The target was the 50S ribosomal protein L7ae-like protein from Bacillota.

Target sequence: MLSKIDPNSRFVGFKQSKRAIENGDASCAYIAEDCEPQMRQYLETLCRNHNVKIEYLPTMKQLGTECGIEVDAAVAVIRQSH

Starting antibody Fv, numbered sequentially along each chain: VH: EVQLVQSGAEVKKPGESLKISCKGSGYDFTSYYIGWVRQMPGKGLEWMGIIQPASSKTRYSPSFQGQVTISADKSISTAYLQWSSLKASDTAMYYCARFDDDLEAFDFWGQGTLVTVSS VL: DIQMTQSPSSLSASVGDRVTITCRASQSVDSFLNWYQQKPGKAPKLLIYAASLLYSGVPSRFSGSGSGTDFTLTISSLQPEDFATYYCQQVEKYPLTFGQGTKVEVK

All structures and binding outcomes here were computed, not measured in experiments.

## Step 1: light-chain S52E and Y55N

Light-chain S52E and Y55N, both in CDR-L2, were predicted to diminish binding, so the starting design remained the reference. The tyrosine had rested against target E36, whereas the smaller asparagine made no steady contact. Light-chain Y49 also lost its packing against that glutamate, and light-chain S56 its backbone hydrogen bond to it. Position 52 merely went from grazing target Q38 to grazing Y42, making the changes around target E36 the likelier cause.

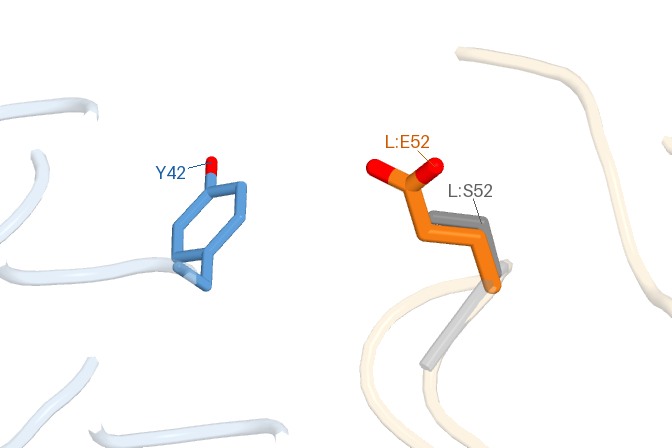
Light-chain S52E near target Y42, with the old side chain in gray, the new one in orange and the target residue in blue. In every panel, a dashed line is a polar contact in that particular model; the discussion ignores those that don't recur across predictions.

## Step 2: heavy-chain E104R and light-chain S52R

Heavy-chain E104R in CDR-H3 and light-chain S52R in CDR-L2 gave a large predicted loss. The glutamate had formed a salt bridge with target K15, while the serine only brushed target Q38. The variant could not be placed reliably, so its contacts were unknown, but a positive charge facing the lysine would plausibly turn attraction into repulsion.

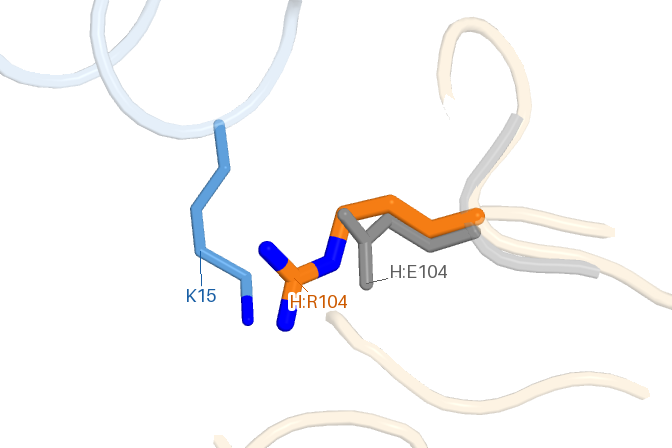
Heavy-chain E104R beside target K15, with the variant laid onto the reference pose.

## Step 3: light-chain L54K

Light-chain L54K in CDR-L2 left predicted binding about the same and was not kept. Leucine and lysine both hydrogen-bonded to target Q38 through their backbone, which probably explains why the side chain mattered little.

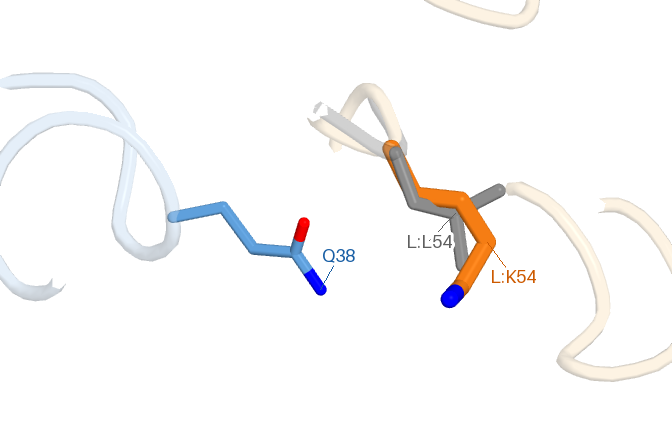
Light-chain L54K and target Q38.

## Step 4: heavy-chain Y32K

Heavy-chain Y32K in CDR-H1 was predicted to boost binding, and the variant became the reference. The tyrosine had only skimmed target M60, V71 and D72. Lysine, with a positive charge at the end of a flexible side chain, formed a salt bridge with target D72. Because the mutation came alone, the gain belonged to it, most likely through this charge pairing.

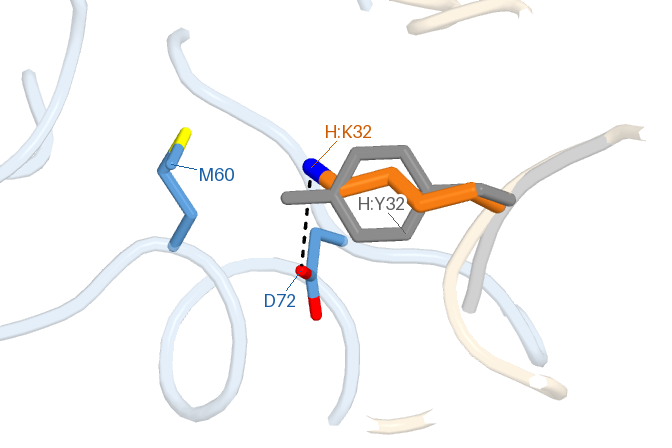
Heavy-chain Y32K with target M60 and D72.

## Step 5: light-chain S31L and L53I

With light-chain S31L in CDR-L1 and L53I in CDR-L2, the design was predicted to bind far worse, and neither was kept. The new leucine lay against target K18, which serine had scarcely reached, while light-chain F32 lost its contact with that lysine. At position 53, isoleucine met target Q38 and Y42 just as leucine had, and light-chain Y49 gained a hydrogen bond to target E36. These contacts did not explain so large a loss.

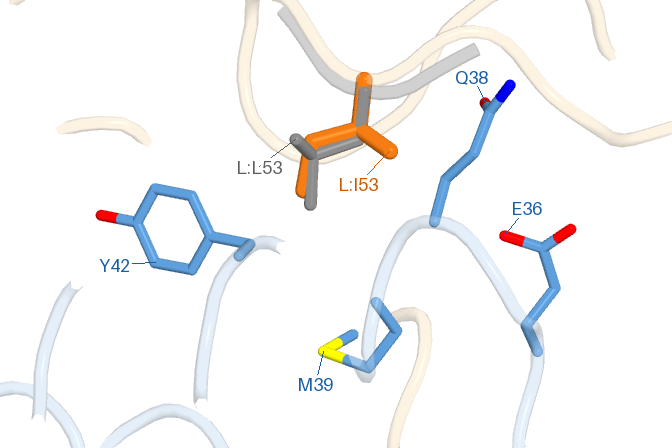
Light-chain L53I among target E36, Q38, M39 and Y42.

## Step 6: light-chain L54R

Light-chain L54R made no appreciable difference to predicted binding, and the reference stood. Like lysine before it, arginine preserved the backbone hydrogen bond from this CDR-L2 position to target Q38. Elsewhere, light-chain F32 lost its packing against target K18, and light-chain D30 no longer sat near the like-charged target E22, changes that may have been minor or offset each other.

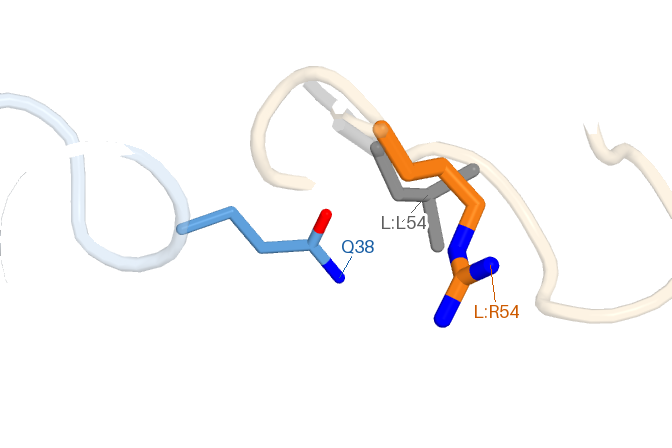
Light-chain L54R and target Q38.

## Step 7: light-chain L53W and E92R

Light-chain L53W in CDR-L2 and E92R in CDR-L3 made the design far less likely to bind, by the model. No dependable structure of the complex emerged. In the reference, the leucine sat against target Q38 and Y42, and the glutamate formed salt bridges with target K15 and R19. Arginine may have repelled those basic residues, and tryptophan may have been too bulky, but their effects could not be separated.

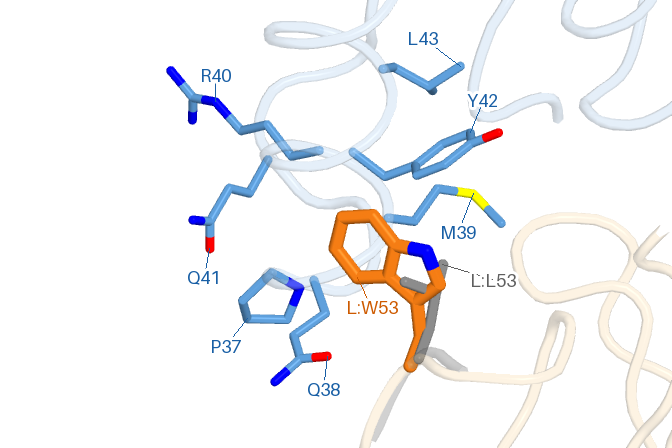
Light-chain L53W laid onto the reference pose, beside target residues P37 through L43.

## Step 8: light-chain Y49F and E92Y

Light-chain Y49F in the framework and E92Y in CDR-L3 were predicted to destabilize the complex greatly. Phenylalanine still lay against target E36 and M39 but lacked the hydroxyl that had hydrogen-bonded to the M39 backbone. Tyrosine at position 92 retained the backbone hydrogen bond to target K15 but gave up the salt bridges with K15 and R19. Each mutation removed polar interactions, so either could have been responsible.

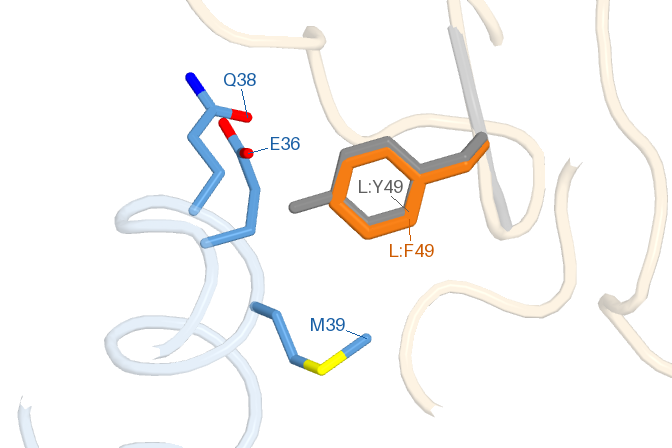
Light-chain Y49F with target E36, Q38 and M39.

## Step 9: heavy-chain S31G and light-chain S31I

Heavy-chain S31G in CDR-H1 and light-chain S31I in CDR-L1 brought a predicted gain, and both entered the reference. Glycine lost the serine's side-chain hydrogen bond to target D72 but kept the one between their backbones. On the light chain, isoleucine settled against target F14 and K18, where serine had only grazed K18, and light-chain F32 lost its contact with that lysine.

The added nonpolar contact with target F14 may have helped, since leucine in step 5 had reached only K18. Neither substitution was tried alone, however.

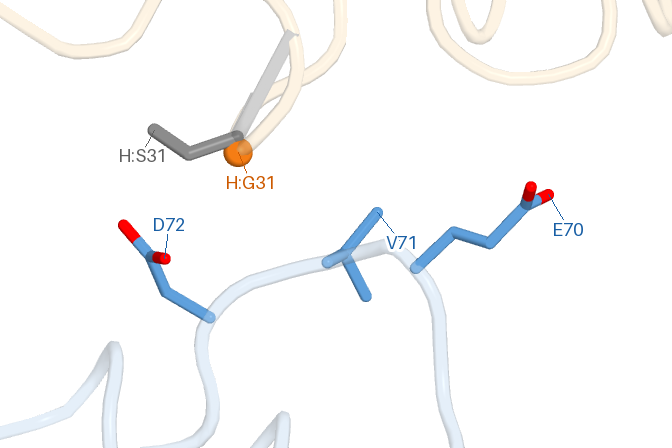
Heavy-chain S31G beside target E70, V71 and D72.

## Step 10: light-chain Y49L and S56K

The variant carrying light-chain Y49L in the framework and S56K in CDR-L2 was predicted to bind worse and was dropped. Leucine hardly reached target M39, losing the tyrosine's packing against E36 and M39 and its hydrogen bond to the M39 backbone. Lysine kept the backbone hydrogen bond to target E36, but replaced the serine's side-chain hydrogen bond with simple packing and formed no salt bridge. As in step 8, the result suggested a role for the tyrosine without isolating it.

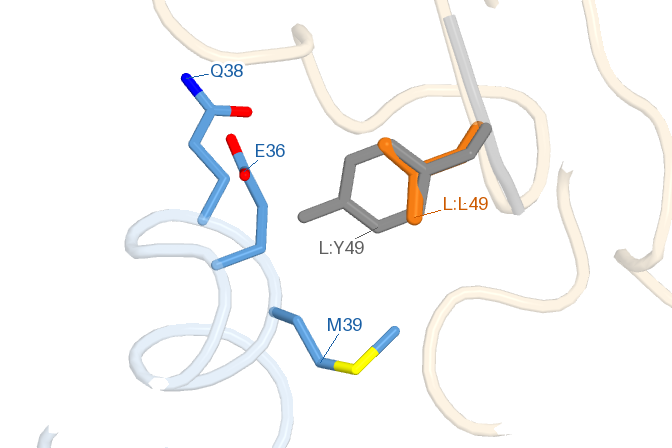
Light-chain Y49L with target E36, Q38 and M39.

## Step 11: heavy-chain A54H and light-chain Y55R

Together, heavy-chain A54H in CDR-H2 and light-chain Y55R in CDR-L2 were predicted to diminish binding. Histidine touched target E70 much as alanine had. Arginine exchanged the tyrosine's packing against target E36 for a salt bridge, so the contacts offered no clear reason for the loss. The aromatic ring may have fitted better than a flexible charge that must shed water to pair, or the histidine may have carried its own cost.

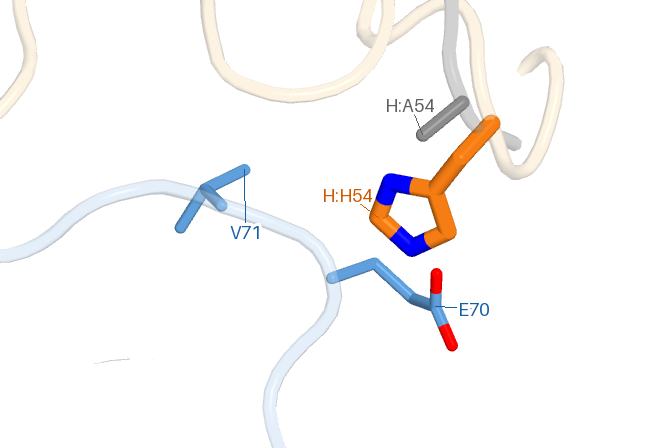
Heavy-chain A54H near target E70 and V71.

## Step 12: heavy-chain Q52V and D101H

Heavy-chain Q52V in CDR-H2 and D101H in CDR-H3 were predicted to stabilize the complex, and both were carried forward. The aspartate had made no lasting contact, whereas histidine lay against target V71. Valine only brushed target E70 and V71, giving up the glutamine's closer contact with V71. Nearby, heavy-chain S55 gained a hydrogen bond to target E70 as heavy-chain A54 lost its packing there. Removing a negative charge near this acidic target loop may also have helped, though neither mutation could be credited alone.

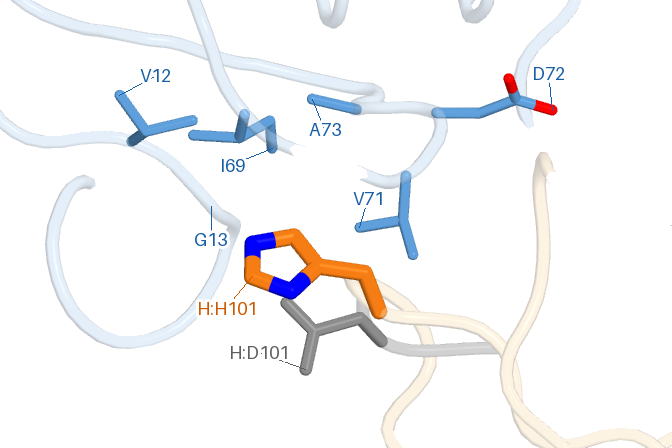
Heavy-chain D101H with target V12, G13, I69, V71, D72 and A73.

## Step 13: light-chain D30Y and Y55G

Light-chain D30Y in CDR-L1 and Y55G in CDR-L2 produced a large predicted loss against the new reference. Position 30 traded salt bridges with target K18 and R19 for a hydrogen bond to target E22, and glycine left nothing to replace the ring against target E36. Other contacts disappeared too: heavy-chain K32 with target D72, light-chain A50 with target F14, and the hydrogen bond from light-chain Y49 to target M39. Such scattered changes suggested a disturbance across the interface.

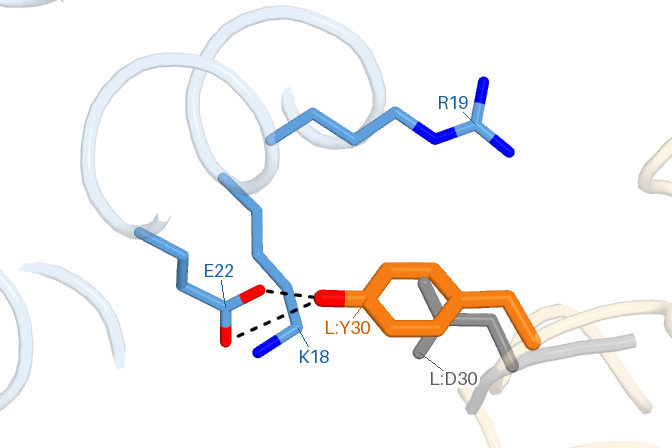
Light-chain D30Y with target K18, R19 and E22.

## Step 14: heavy-chain K32Q and L103I

Heavy-chain K32Q in CDR-H1 and L103I in CDR-H3 left the design less likely to bind, by the model. Neutral glutamine lost the salt bridge with target D72 and only skimmed V71 and D72. Isoleucine kept the leucine's contact with target E36 and added M39, while heavy-chain H101 gained a hydrogen bond to the target D72 backbone. These additions apparently did not make up for the salt bridge, in keeping with step 4.

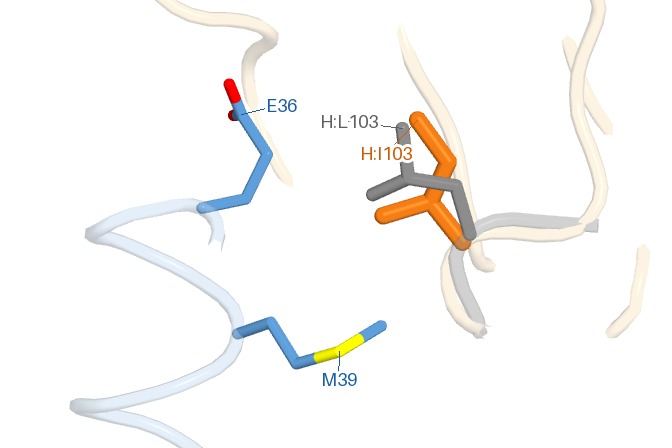
Heavy-chain L103I beside target E36 and M39.

## Step 15: heavy-chain D102L and light-chain L54Y

With heavy-chain D102L in CDR-H3 and light-chain L54Y in CDR-L2, the antibody was predicted to bind far worse. The aspartate had nestled among target G13, M39, A73 and A74, hydrogen-bonding to the backbone of F14 and A74. Leucine contacted target C35, M39 and A74 but could not supply those hydrogen bonds, and heavy-chain E104 also lost its salt bridge with target K15. The new tyrosine kept the backbone hydrogen bond to target Q38 and added packing there. Since light-chain position 54 had tolerated other changes, the heavy-chain mutation was the likelier cause.

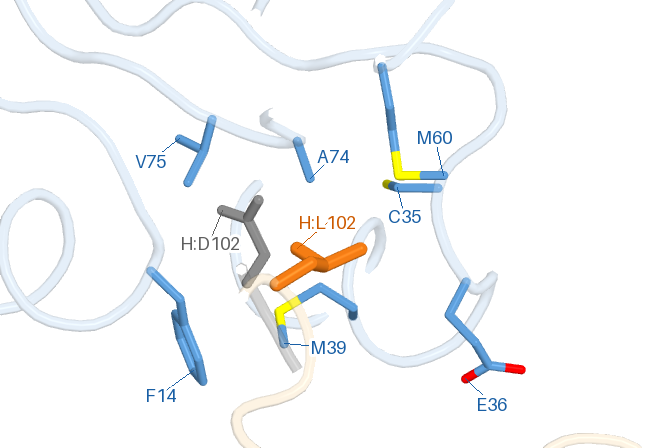
Heavy-chain D102L among target F14, C35, E36, M39, M60, A74 and V75.

## The final design and what the predictions favored

The best design came from step 12 and was predicted to bind far better than the start. It carried heavy-chain S31G, Y32K, Q52V and D101H, together with light-chain S31I.

Final sequence: VH: EVQLVQSGAEVKKPGESLKISCKGSGYDFTGKYIGWVRQMPGKGLEWMGIIVPASSKTRYSPSFQGQVTISADKSISTAYLQWSSLKASDTAMYYCARFDHDLEAFDFWGQGTLVTVSS VL: DIQMTQSPSSLSASVGDRVTITCRASQSVDIFLNWYQQKPGKAPKLLIYAASLLYSGVPSRFSGSGSGTDFTLTISSLQPEDFATYYCQQVEKYPLTFGQGTKVEVK

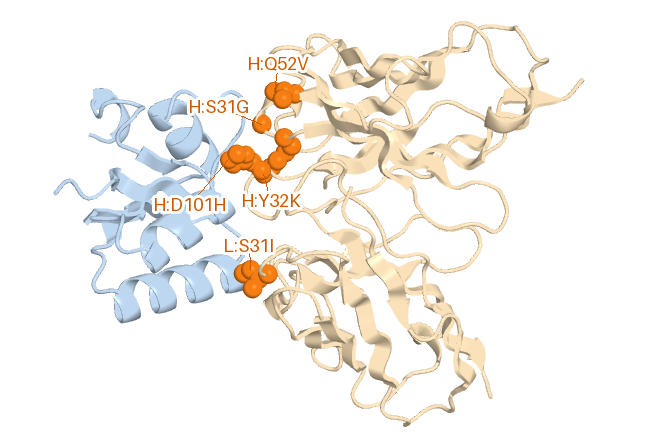
The final complex, with the target in pale blue, the antibody in pale orange and the side chains that differ from the start as orange spheres.

The predictions favored a binder that matched the target's oppositely charged patches. The basic helix bearing target K15, K18 and R19 called for acidic partners, supplied by heavy-chain E104 and light-chain D30 and E92. The acidic loop bearing target E70 and D72 called for positive ones, supplied by heavy-chain K57 and K32, the latter being the only gain traced to a single mutation. A small hydrogen-bond acceptor, heavy-chain D102, suited the backbone at target F14 and A74.

Around these polar anchors, the favored design placed nonpolar light-chain I31 against target F14, K18 and Y42, light-chain L53 against target Q38 and Y42, and the ring of heavy-chain H101 against target V71. It kept tyrosines at light-chain positions 49 and 55 against target E36, with the hydroxyl of the former reaching the target M39 backbone. Light-chain position 54 bonded through its backbone and accepted leucine, lysine or arginine.

Mostly on the evidence of paired mutations, the predictions argued against neutralizing or reversing the charged anchors, replacing either of those tyrosines, swapping light-chain L53 for isoleucine or tryptophan, or putting a nonpolar side chain in place of heavy-chain D102.